# Reading an antibody interface on a Streptomyces ANTAR domain

A glutamate sits between a glycine and a proline, in a loop linking two helices. That loop and the helices around it form our binding site on the target, an ANTAR domain-containing protein from Streptomyces.

Target sequence: MESHPSIDQARGMLMTLGPCTADEAWEILVEVSQHSNTKLRAVAEELIATTEGEPLPTPVRVALGEALRRRRAATG

Starting antibody Fv: VH: QVQLQESGGGLVQPRGSLKLSCAASGFTFSDYAMNWVRQAPGKGLEWVARIRSKKRNYATYYADSVRDRFTISRDDSQSMLYLQMNNLKTEDTGIYYCVRGNKKGAFDYWGQGTTLTVSS VL: DIQLTQSPSSLAVSAGEKVTMNCKSSQNLNLLPNFPLNLAWYRQKPGQSPKLLIYWASNRESGVPDRFTGSGSGTDFTLTISSVQAEDLAVYYCKQSLTWYTFGGGTKLEIK

Here is the predicted structure of the unmutated complex.
């Protein structure tokens, strides 16, 4: 499987800022990609861009919020 | 020493076109995302468009109210930001500000603004 | 889709008084527990362009006097001016930058 540096960086960001595990970070990215109808690499690039002050596109922000909410409820 | 100076505003008829310019100085222009923000007479502030830095491949984004009518662009060699406005409507009337974005998600420098009036 | 509601819409106070104004977000601005709060405050004096006062909800921009304090989290944010001066006559706007950009409607501060 080919390496995707932006995806790895976004996983690391989520692991730190969540916080969450590496597996959880991957699941979040995949879920956000699917529910925002946005390629996984593009989701990762948008998330990384927030560290430089960029806002999130609405579909990505909404999908991320849902993914996080769902995981908080599951650990409850 | 950061300076942003807008120009090109004026009186335009509905469905007309106008191009705004912003001359930037005092910072490395290519490192910053740039924005246009407008303010209708007696009203609040409304974000219009953003163009990302060279590092972010100059990606462009628009408020829904102006999508497909306005085009944001930049010339990093001349430190210029532009807004091409087509199919203008009376609700586009207002002061247009050239605005620098920073890494903290804030608009840290604003020009003095240039006024667009769309009236028959 | 994030709306910001500012209150009050206007107020008038005497110099030296404490002023508190509010910004309420339609959605929680805490994206992640350790993520910066993407809420900023701007001041627009009469006839002038806006000026950044506060970023990340509570951090003063360089050169902003310490009488300006931002606070809050989630959906509720405040800007406080501890001792209002004549030069503080302005409209104050909050702005979110979590998903694109939304400004509040503004709070107009007048000095008696």
């Amino acid at each position: 499987m080919e390496s995707h540096p932006s995806i790895d960086q976004a996983r690391g960001m989520l692991m730190t800022l969540g916080p969450c595990t590496a597996d959880e970070a991957w699941e979040i990215l995949v879920e956000v990609s699917q529910h925002s109808n946005t390629k996984l690499r593009a989701v990762a690039e948008e998330l990384i861009a927030t560290t430089e002050g960029e806002p999130l596109p609405t579909p990505v922000r909404v999908a991320l919020g849902e993914a996080l909410r769902r995981r908080r409820a599951a650990t409850g | 020493q950061v300076q942003l100076q807008e120009s090109g505003g004026g009186l335009v008829q509905p469905r007309g076109s106008l191009k705004l310019s912003c001359a930037a100085s005092g910072f490395t222009f290519s490192d910053y995302a740039m924005n246009w923000v407008r303010q209708a007479p007696g009203k609040g502030l409304e974000w219009v468009a953003r163009i990302r830095s060279k590092k972010r491949n100059y990606a462009t984004y628009y408020a829904d109210s102006v999508r497909d009518r306005f085009t944001i662009s930049r010339d990093d060699s001349q430190s210029m930001l532009y807004l091409q406005m087509n199919n203008l409507k009376t609700e586009d009337t207002g002061i247009y500000y050239c605005v620098r974005g920073n890494k903290k998600g804030a608009f840290d420098y604003w020009g003095q603004g240039t006024t667009l009036t769309v009236s028959s | 889709d994030i709306q910001l509601t500012q209150s009050p819409s206007s107020l008038a106070v005497s110099a030296g008084e404490k002023v508190t104004m509010n910004c309420k977000s339609s959605q929680n601005l805490n994206l992640l527990p350790n993520f910066p709060l993407n809420l900023a405050w701007y001041r627009q004096k009469p006839g002038q362009s806006p000026k950044l006062l506060i970023y990340w909800a509570s951090n003063r921009e360089s050169g902003v006097p310490d009488r300006f304090t931002g606070s809050g989290s989630g959906t509720d944010f405040t800007l406080t001016i501890s001792s209002v001066q004549a030069e503080d006559l302005a409209v104050y706007y909050c702005k979110q930058s979590l998903t694109w950009y939304t400004f509040g409607g503004g709070t107009k501060l007048e000095i008696k």

All structures and outcomes here come from a structural model: they are plausible predictions that no experiment has checked.

Binder residues carry a VH or VL label and are numbered sequentially along each chain; unlabelled residues are the target's. Each candidate is built on the best design so far, called the template, and compared with it.

## 1. VL L31K and VL L98V

VL L31, in CDR-L1, rests on L64. VL L98, in CDR-L3, touches R61 and forms a backbone hydrogen bond with L56. Do these substitutions undermine what the template does well?

Prediction: yes, binding weakens.

Valine keeps both contacts, but lysine finds no steady partner, and VL L32 loses L17 and L68. A charge probably suits this leucine-rich patch poorly, though neither substitution is tested alone.

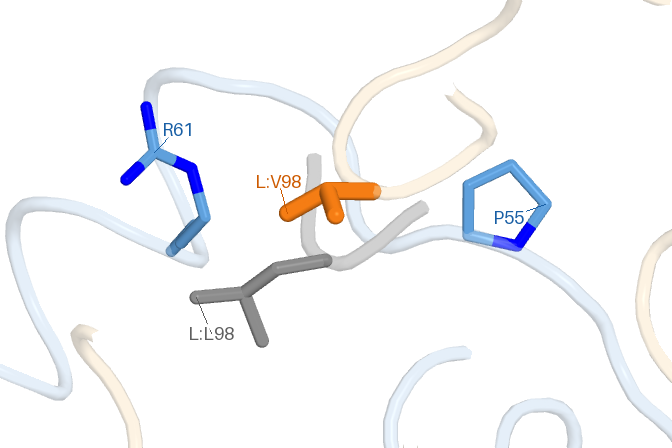
VL L98V near P55 and R61, with the old side chain gray, the new one orange and target residues blue. Each close-up shows one of several predicted models, with close polar atoms joined by dashes; only those that persist from model to model count as bonds in the text.

## 2. VL F35M

VL F35, in CDR-L1, lies against M13, L17 and T50. Which is expected to bind more tightly, candidate or template?

Prediction: the candidate, which becomes the template.

Methionine keeps only T50, while VL L32 gains L14. A flexible side chain may let the loop settle better than a rigid ring does.

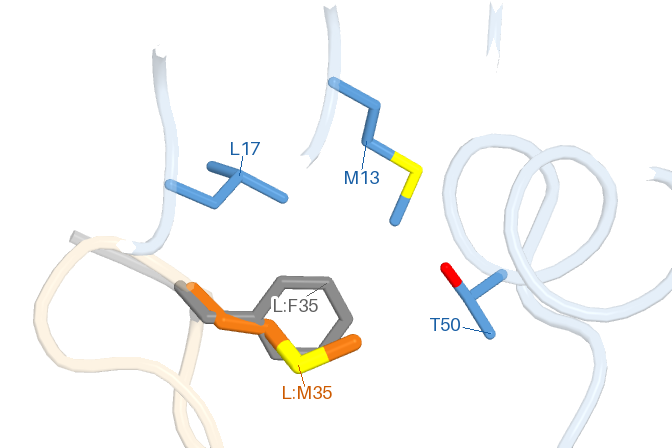
VL F35M with M13, L17 and T50.

## 3. VH R56I and VL N34T

VH R56, in CDR-H2, touches A49 and forms a salt bridge with E52. VL N34 rests on L17 and hydrogen-bonds to the T16 and L17 backbone. If built, would this candidate beat the template?

Prediction: probably not; it falls far short.

Isoleucine only grazes E54, and threonine touches T16 without either hydrogen bond. VH K103 gains a salt bridge to E52, apparently too little to offset losses on both chains.

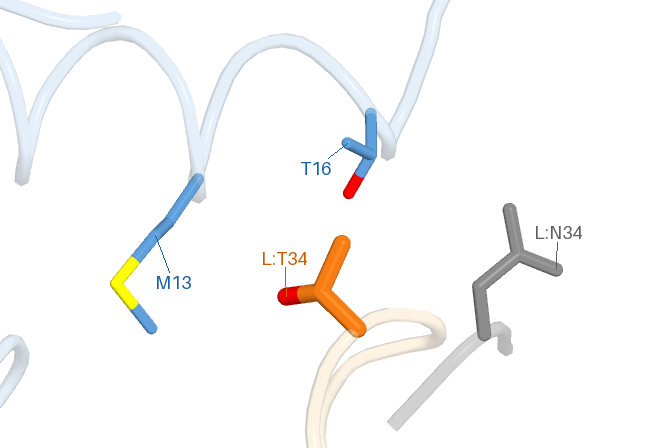
VL N34T near M13 and T16, with the old binder laid onto the new pose.

## 4. VL L31V and VL S97H

VL L31 contacts L64, while VL S97, in CDR-L3, just brushes P55. Does binding survive intact?

Prediction: no, it weakens.

Valine still reaches L64, and histidine only skims G53 and P55. The contacts leave this loss unexplained.

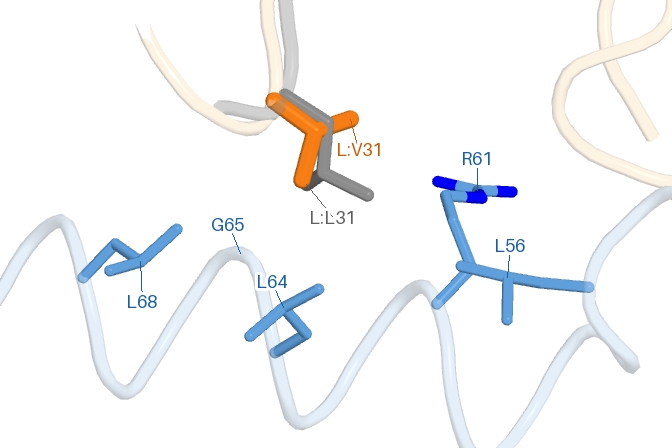
VL L31V among L56, R61, L64, G65 and L68.

## 5. VH N102R and VL N34S

VH N102, in CDR-H3, is barely in reach of E52 and G53. VL N34 holds the T16 and L17 backbone. Does this pair undermine the template?

Prediction: yes, severely.

Arginine finds no lasting partner. Serine bonds to M13 and T16 instead of L17, and VH K55 loses its salt bridge to E52. Despite several new contacts, the shifted pose seems a poorer fit.

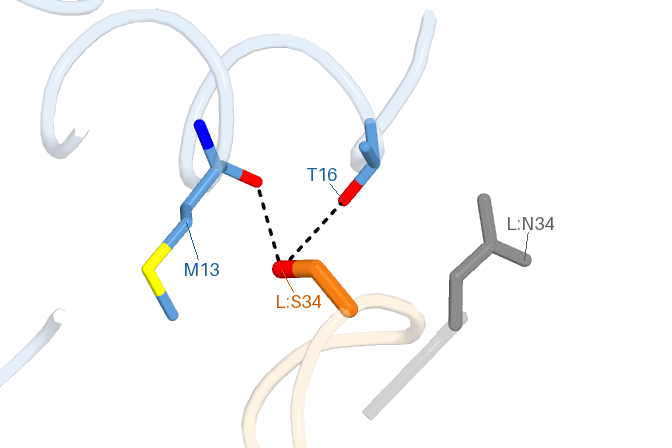
VL N34S near M13 and T16, with the old binder superimposed on the new pose.

## 6. VL T99K

VL T99, in CDR-L3, hydrogen-bonds to the L56 backbone and leans on R61. Which should bind more tightly, candidate or template?

Prediction: neither; they look equivalent, so the template stays.

Lysine still touches R61 but brings like charges together, and two hydrogen bonds to L56 disappear. A new bond from VH R52 to the P55 backbone may compensate.

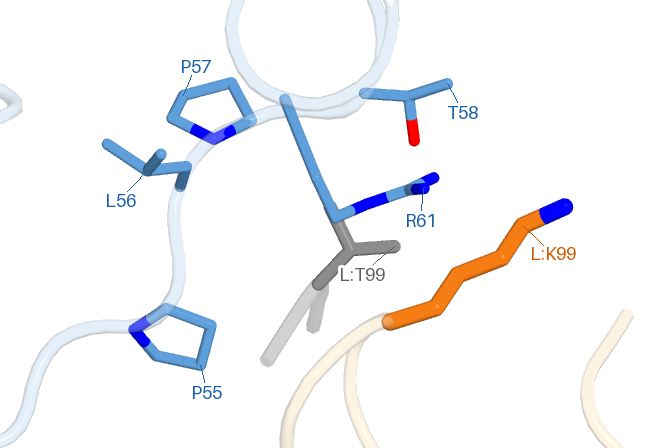
VL T99K beside the stretch from P55 to T58, and R61.

## 7. VH K103N

VH K103, in CDR-H3, lies against E52 and shares a backbone hydrogen bond with G53. Would the asparagine version outdo the template?

Prediction: probably not; they come out even, and the template stays.

Asparagine keeps the E52 contact without the G53 bond. Neither that bond nor this positive charge appears essential.

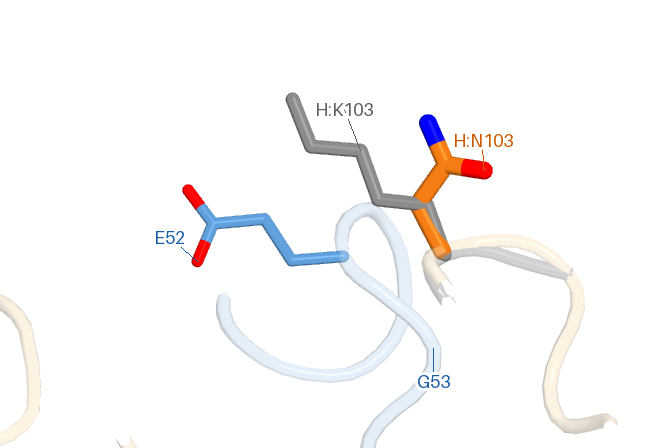
VH K103N with E52 and G53.

## 8. VL L32Y

VL L32, in CDR-L1, nestles against L14, L17 and L68. Does binding come through this substitution intact?

Prediction: no, it declines.

Tyrosine keeps all three and adds M13 and L64, but VL N34 loses its bond to T16. The larger ring may displace the loop or bury its hydroxyl unfavorably. Touching more need not mean fitting better.

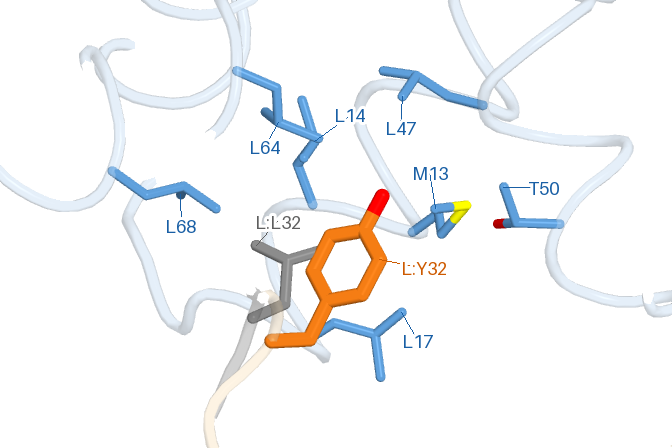
VL L32Y among M13, L14, L17, L64 and L68.

## 9. VH R50N and VL T99A

VH R50, in CDR-H2, forms a salt bridge with E54. VL T99 bonds to L56 and touches R61. Do the substitutions erode the template's strengths?

Prediction: yes, binding is weaker.

Asparagine loses E54, and alanine keeps only R61. VH R56 swings toward E46 and E54, and both it and VH K55 give up E52. The disrupted charge network is a plausible cause, though the lost L56 bond may contribute.

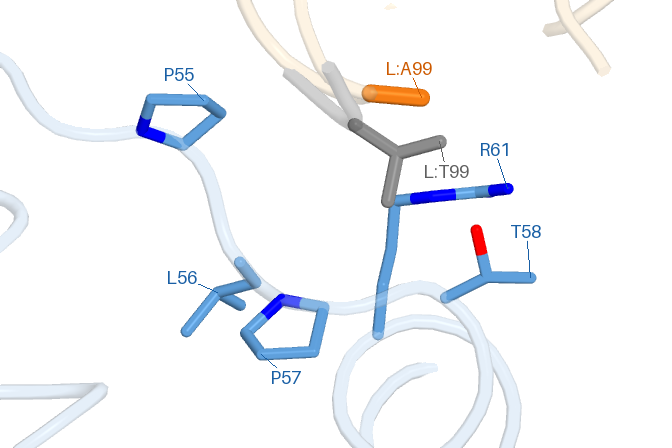
VL T99A near P55, L56, P57, T58 and R61.

## 10. VL N34L

VL N34 bonds to the T16 backbone, and holds L17 by packing and a backbone hydrogen bond. Which is the tighter modelled binder, candidate or template?

Prediction: neither, so the template is retained.

Leucine drops T16 but preserves both L17 interactions, which threonine and serine lost in candidates 3 and 5. This suggests that the hold on L17 matters more than the asparagine amide.

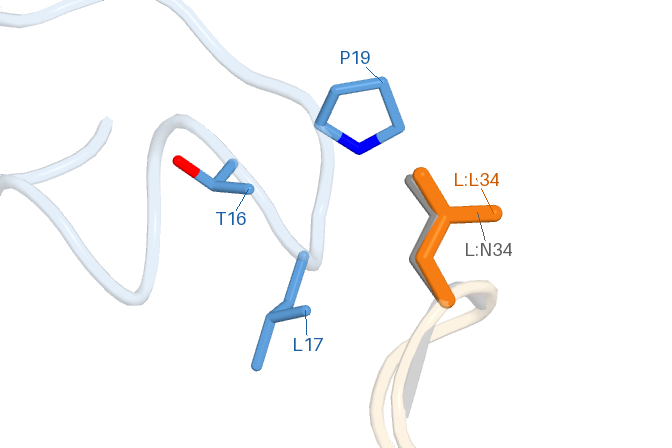
VL N34L with T16, L17 and P19.

## 11. VL P33K and VL W100T

VL P33, in CDR-L1, sits on G18. VL W100, in CDR-L3, covers P55 and P57. Would this candidate beat the template if made?

Prediction: most likely, yes. Both substitutions carry forward.

Lysine touches P19 and forms backbone hydrogen bonds with L17 and G18; unlike proline, it has a backbone NH to donate. Threonine makes only glancing contacts, while VH R50 now reaches P55. Either substitution could be responsible.

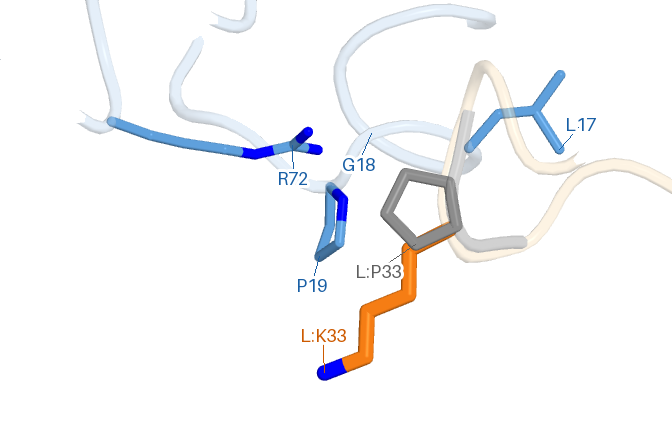
VL P33K with L17, G18, P19 and R72.

## 12. VH N102T and VL S97M

VH N102 skims E52 and G53, and VL S97 skims P55. Does binding survive unharmed?

Prediction: no, it weakens sharply.

The new residues are just as peripheral, and VL M35 loses T50. So small a contact change hardly explains the drop; these positions may help shape the binder's own loops.

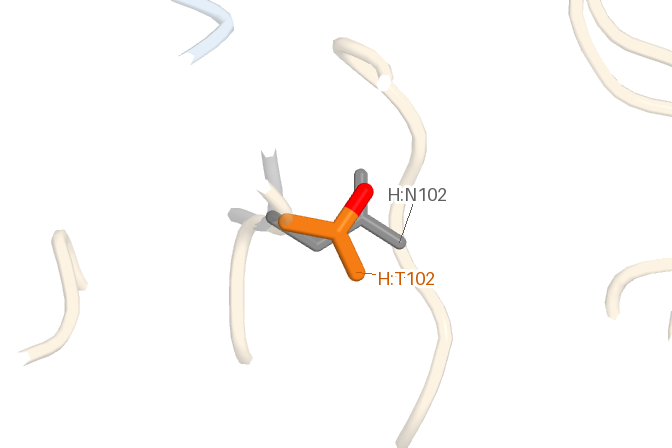
VH N102T, with no target residue close enough to draw.

## 13. VL T99S and VL Y101D

VL T99 now hydrogen-bonds to L56 and T58 and touches R61. VL Y101, in CDR-L3, rests on P55. Does changing them undermine the template?

Prediction: no, the candidate keeps pace, but the template stays.

Serine keeps L56 and trades the T58 bonds for one to R61. Aspartate hardly reaches P55. A gain and a loss may be cancelling.

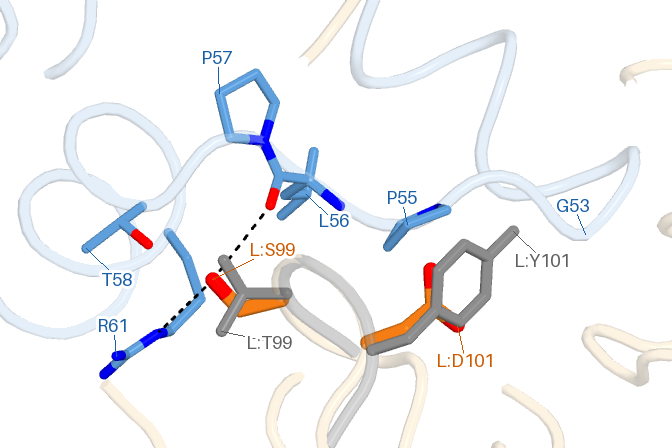
VL T99S and VL Y101D along G53, P55, L56, T58 and R61.

## 14. VH R50D and VL L32T

VH R50 pairs with E54 and touches P55. VL L32 contacts L14, L17, G18 and L68. Which should hold the target more tightly, candidate or template?

Prediction: the template, by a wide margin.

Aspartate loses contact, and threonine retains only L17. The E52 salt bridges break, as in candidate 9. An acid facing glutamates and reduced hydrophobic cover probably both hurt.

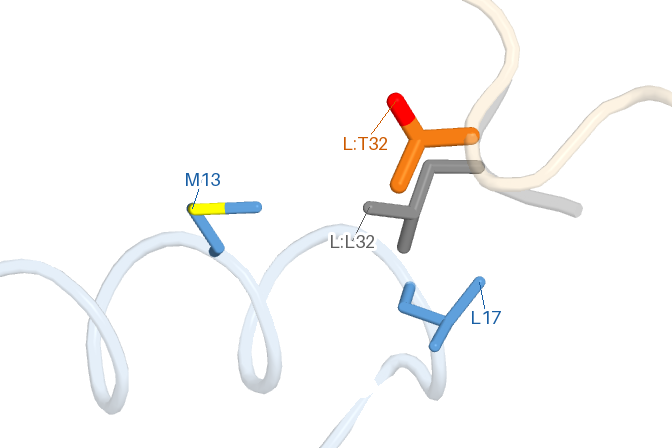
VL L32T near M13 and L17, with the old binder overlaid on the new pose.

## 15. VL T99S and VL Y101L

Again, VL T99 engages L56, T58 and R61, and VL Y101 lies on P55. If built, would this version surpass the template?

Prediction: most likely, yes. It becomes the template.

Serine bonds to L56 and R61, leucine packs against P55, and VH R52 gains a bond to the P55 backbone. Only VL position 101 differs from candidate 13, so leucine is favored over aspartate, probably because it suits the nonpolar proline ring. Serine's own contribution remains unknown.

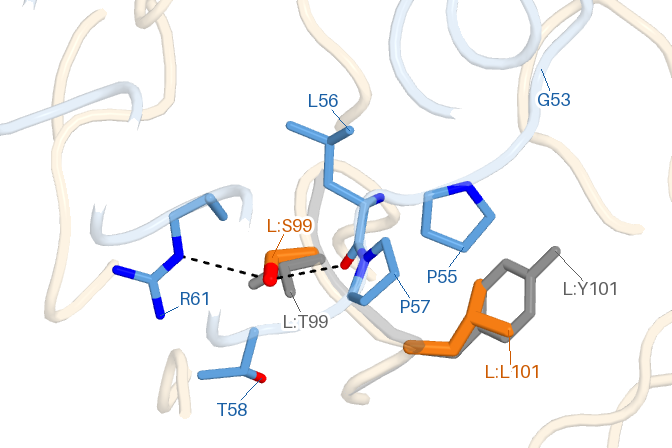
VL T99S and VL Y101L beside G53, P55, L56, T58 and R61.

## 16. VL S97F and VL S99M

VL S97 grazes E54 and P55, while VL S99 hydrogen-bonds to L56 and R61. Does binding stay intact?

Prediction: no, it falls steeply.

Phenylalanine packs against P55, and methionine against T58 and R61, but both hydrogen bonds vanish. Since lysine was tolerated at VL position 99, crowding at VL position 97 is a reasonable suspect.

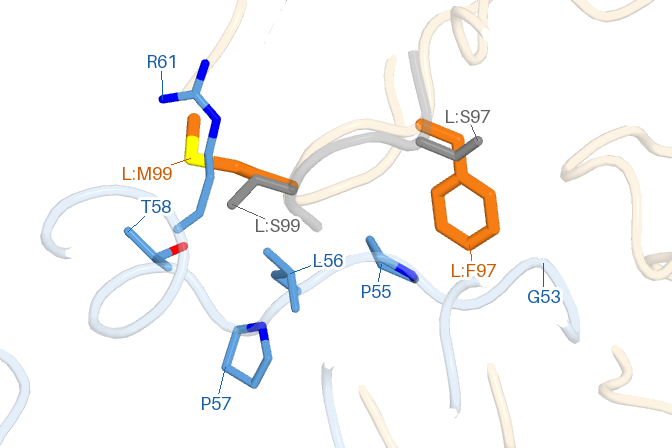
VL S97F and VL S99M near G53, P55, L56, T58 and R61.

## 17. VH G105H and VL S97Y

VH G105, in CDR-H3, only brushes G53, and VL S97 sits at the edge of E54 and P55. Does this pair undercut the template?

Prediction: yes, heavily.

Histidine bonds to the T50 and G53 backbone, tyrosine scarcely touches the target, and VH K103 loses its G53 bond. Two rings may be more than this space can hold.

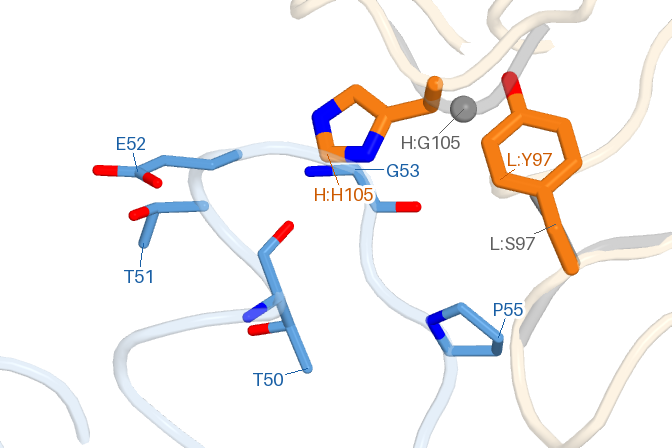
VH G105H and VL S97Y around T50, E52, G53 and P55.

## 18. VL N34D and VL S99A

VL N34 holds T16 and L17, and VL S99 bonds to L56 and R61. Which is expected to bind better, candidate or template?

Prediction: the template.

Aspartate loses steady contact, alanine merely touches R61, and VL K33 loses its G18 bond. The missing hydrogen bonds in both loops probably account for the decline.

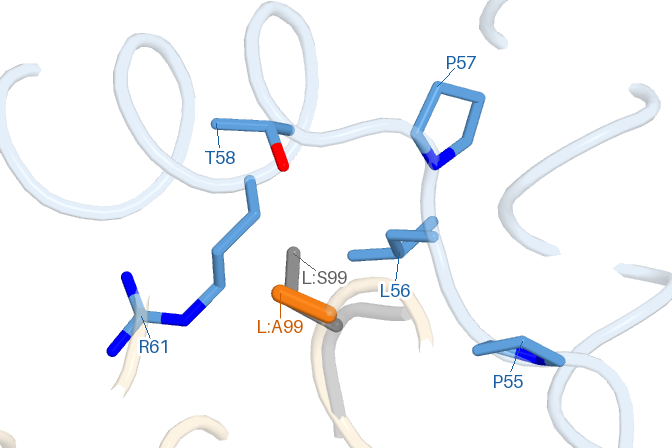
VL S99A near P55, L56, P57, T58 and R61.

## What this target wants

Candidate 15 is the best overall, carrying VL P33K, F35M, T99S, W100T and Y101L. It is predicted to bind far better than the start, with a confidently modelled interface.

Final design: VH: QVQLQESGGGLVQPRGSLKLSCAASGFTFSDYAMNWVRQAPGKGLEWVARIRSKKRNYATYYADSVRDRFTISRDDSQSMLYLQMNNLKTEDTGIYYCVRGNKKGAFDYWGQGTTLTVSS VL: DIQLTQSPSSLAVSAGEKVTMNCKSSQNLNLLKNMPLNLAWYRQKPGQSPKLLIYWASNRESGVPDRFTGSGSGTDFTLTISSVQAEDLAVYYCKQSLSTLTFGGGTKLEIK

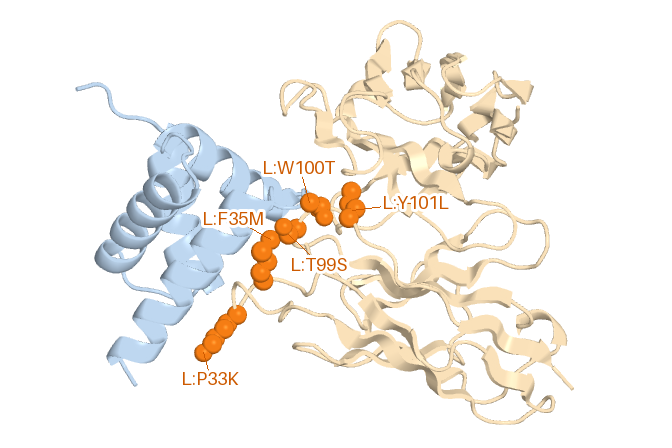
The final complex, with the target pale blue, the binder pale orange and changed side chains as orange spheres.

The predictions favor positive charge in CDR-H2, where VH R50, R52, K55 and R56 meet the target's E46, E52 and E54. Every candidate that replaces VH R50 or R56 fares worse, though each also carries a second substitution.

On the hydrophobic helices, they favor leucines at VL positions 31 and 32, facing L17, L64 and L68, and methionine at VL position 35 against T50. VL positions 33 and 34 should keep backbone bonds to L17 and G18; lysine serves at the first, and asparagine or leucine at the second.

Along the target's loop, the favored CDR-L3 bonds to the L56 backbone, with VL S99 reaching R61 and VL L101 on P55.

The predictions argue against tyrosine at VL position 32 and against enlarging VL S97, which accompanies a loss in all four pairings tried. Replacing VH N102 or G105 also looks risky, even though both barely reach the target.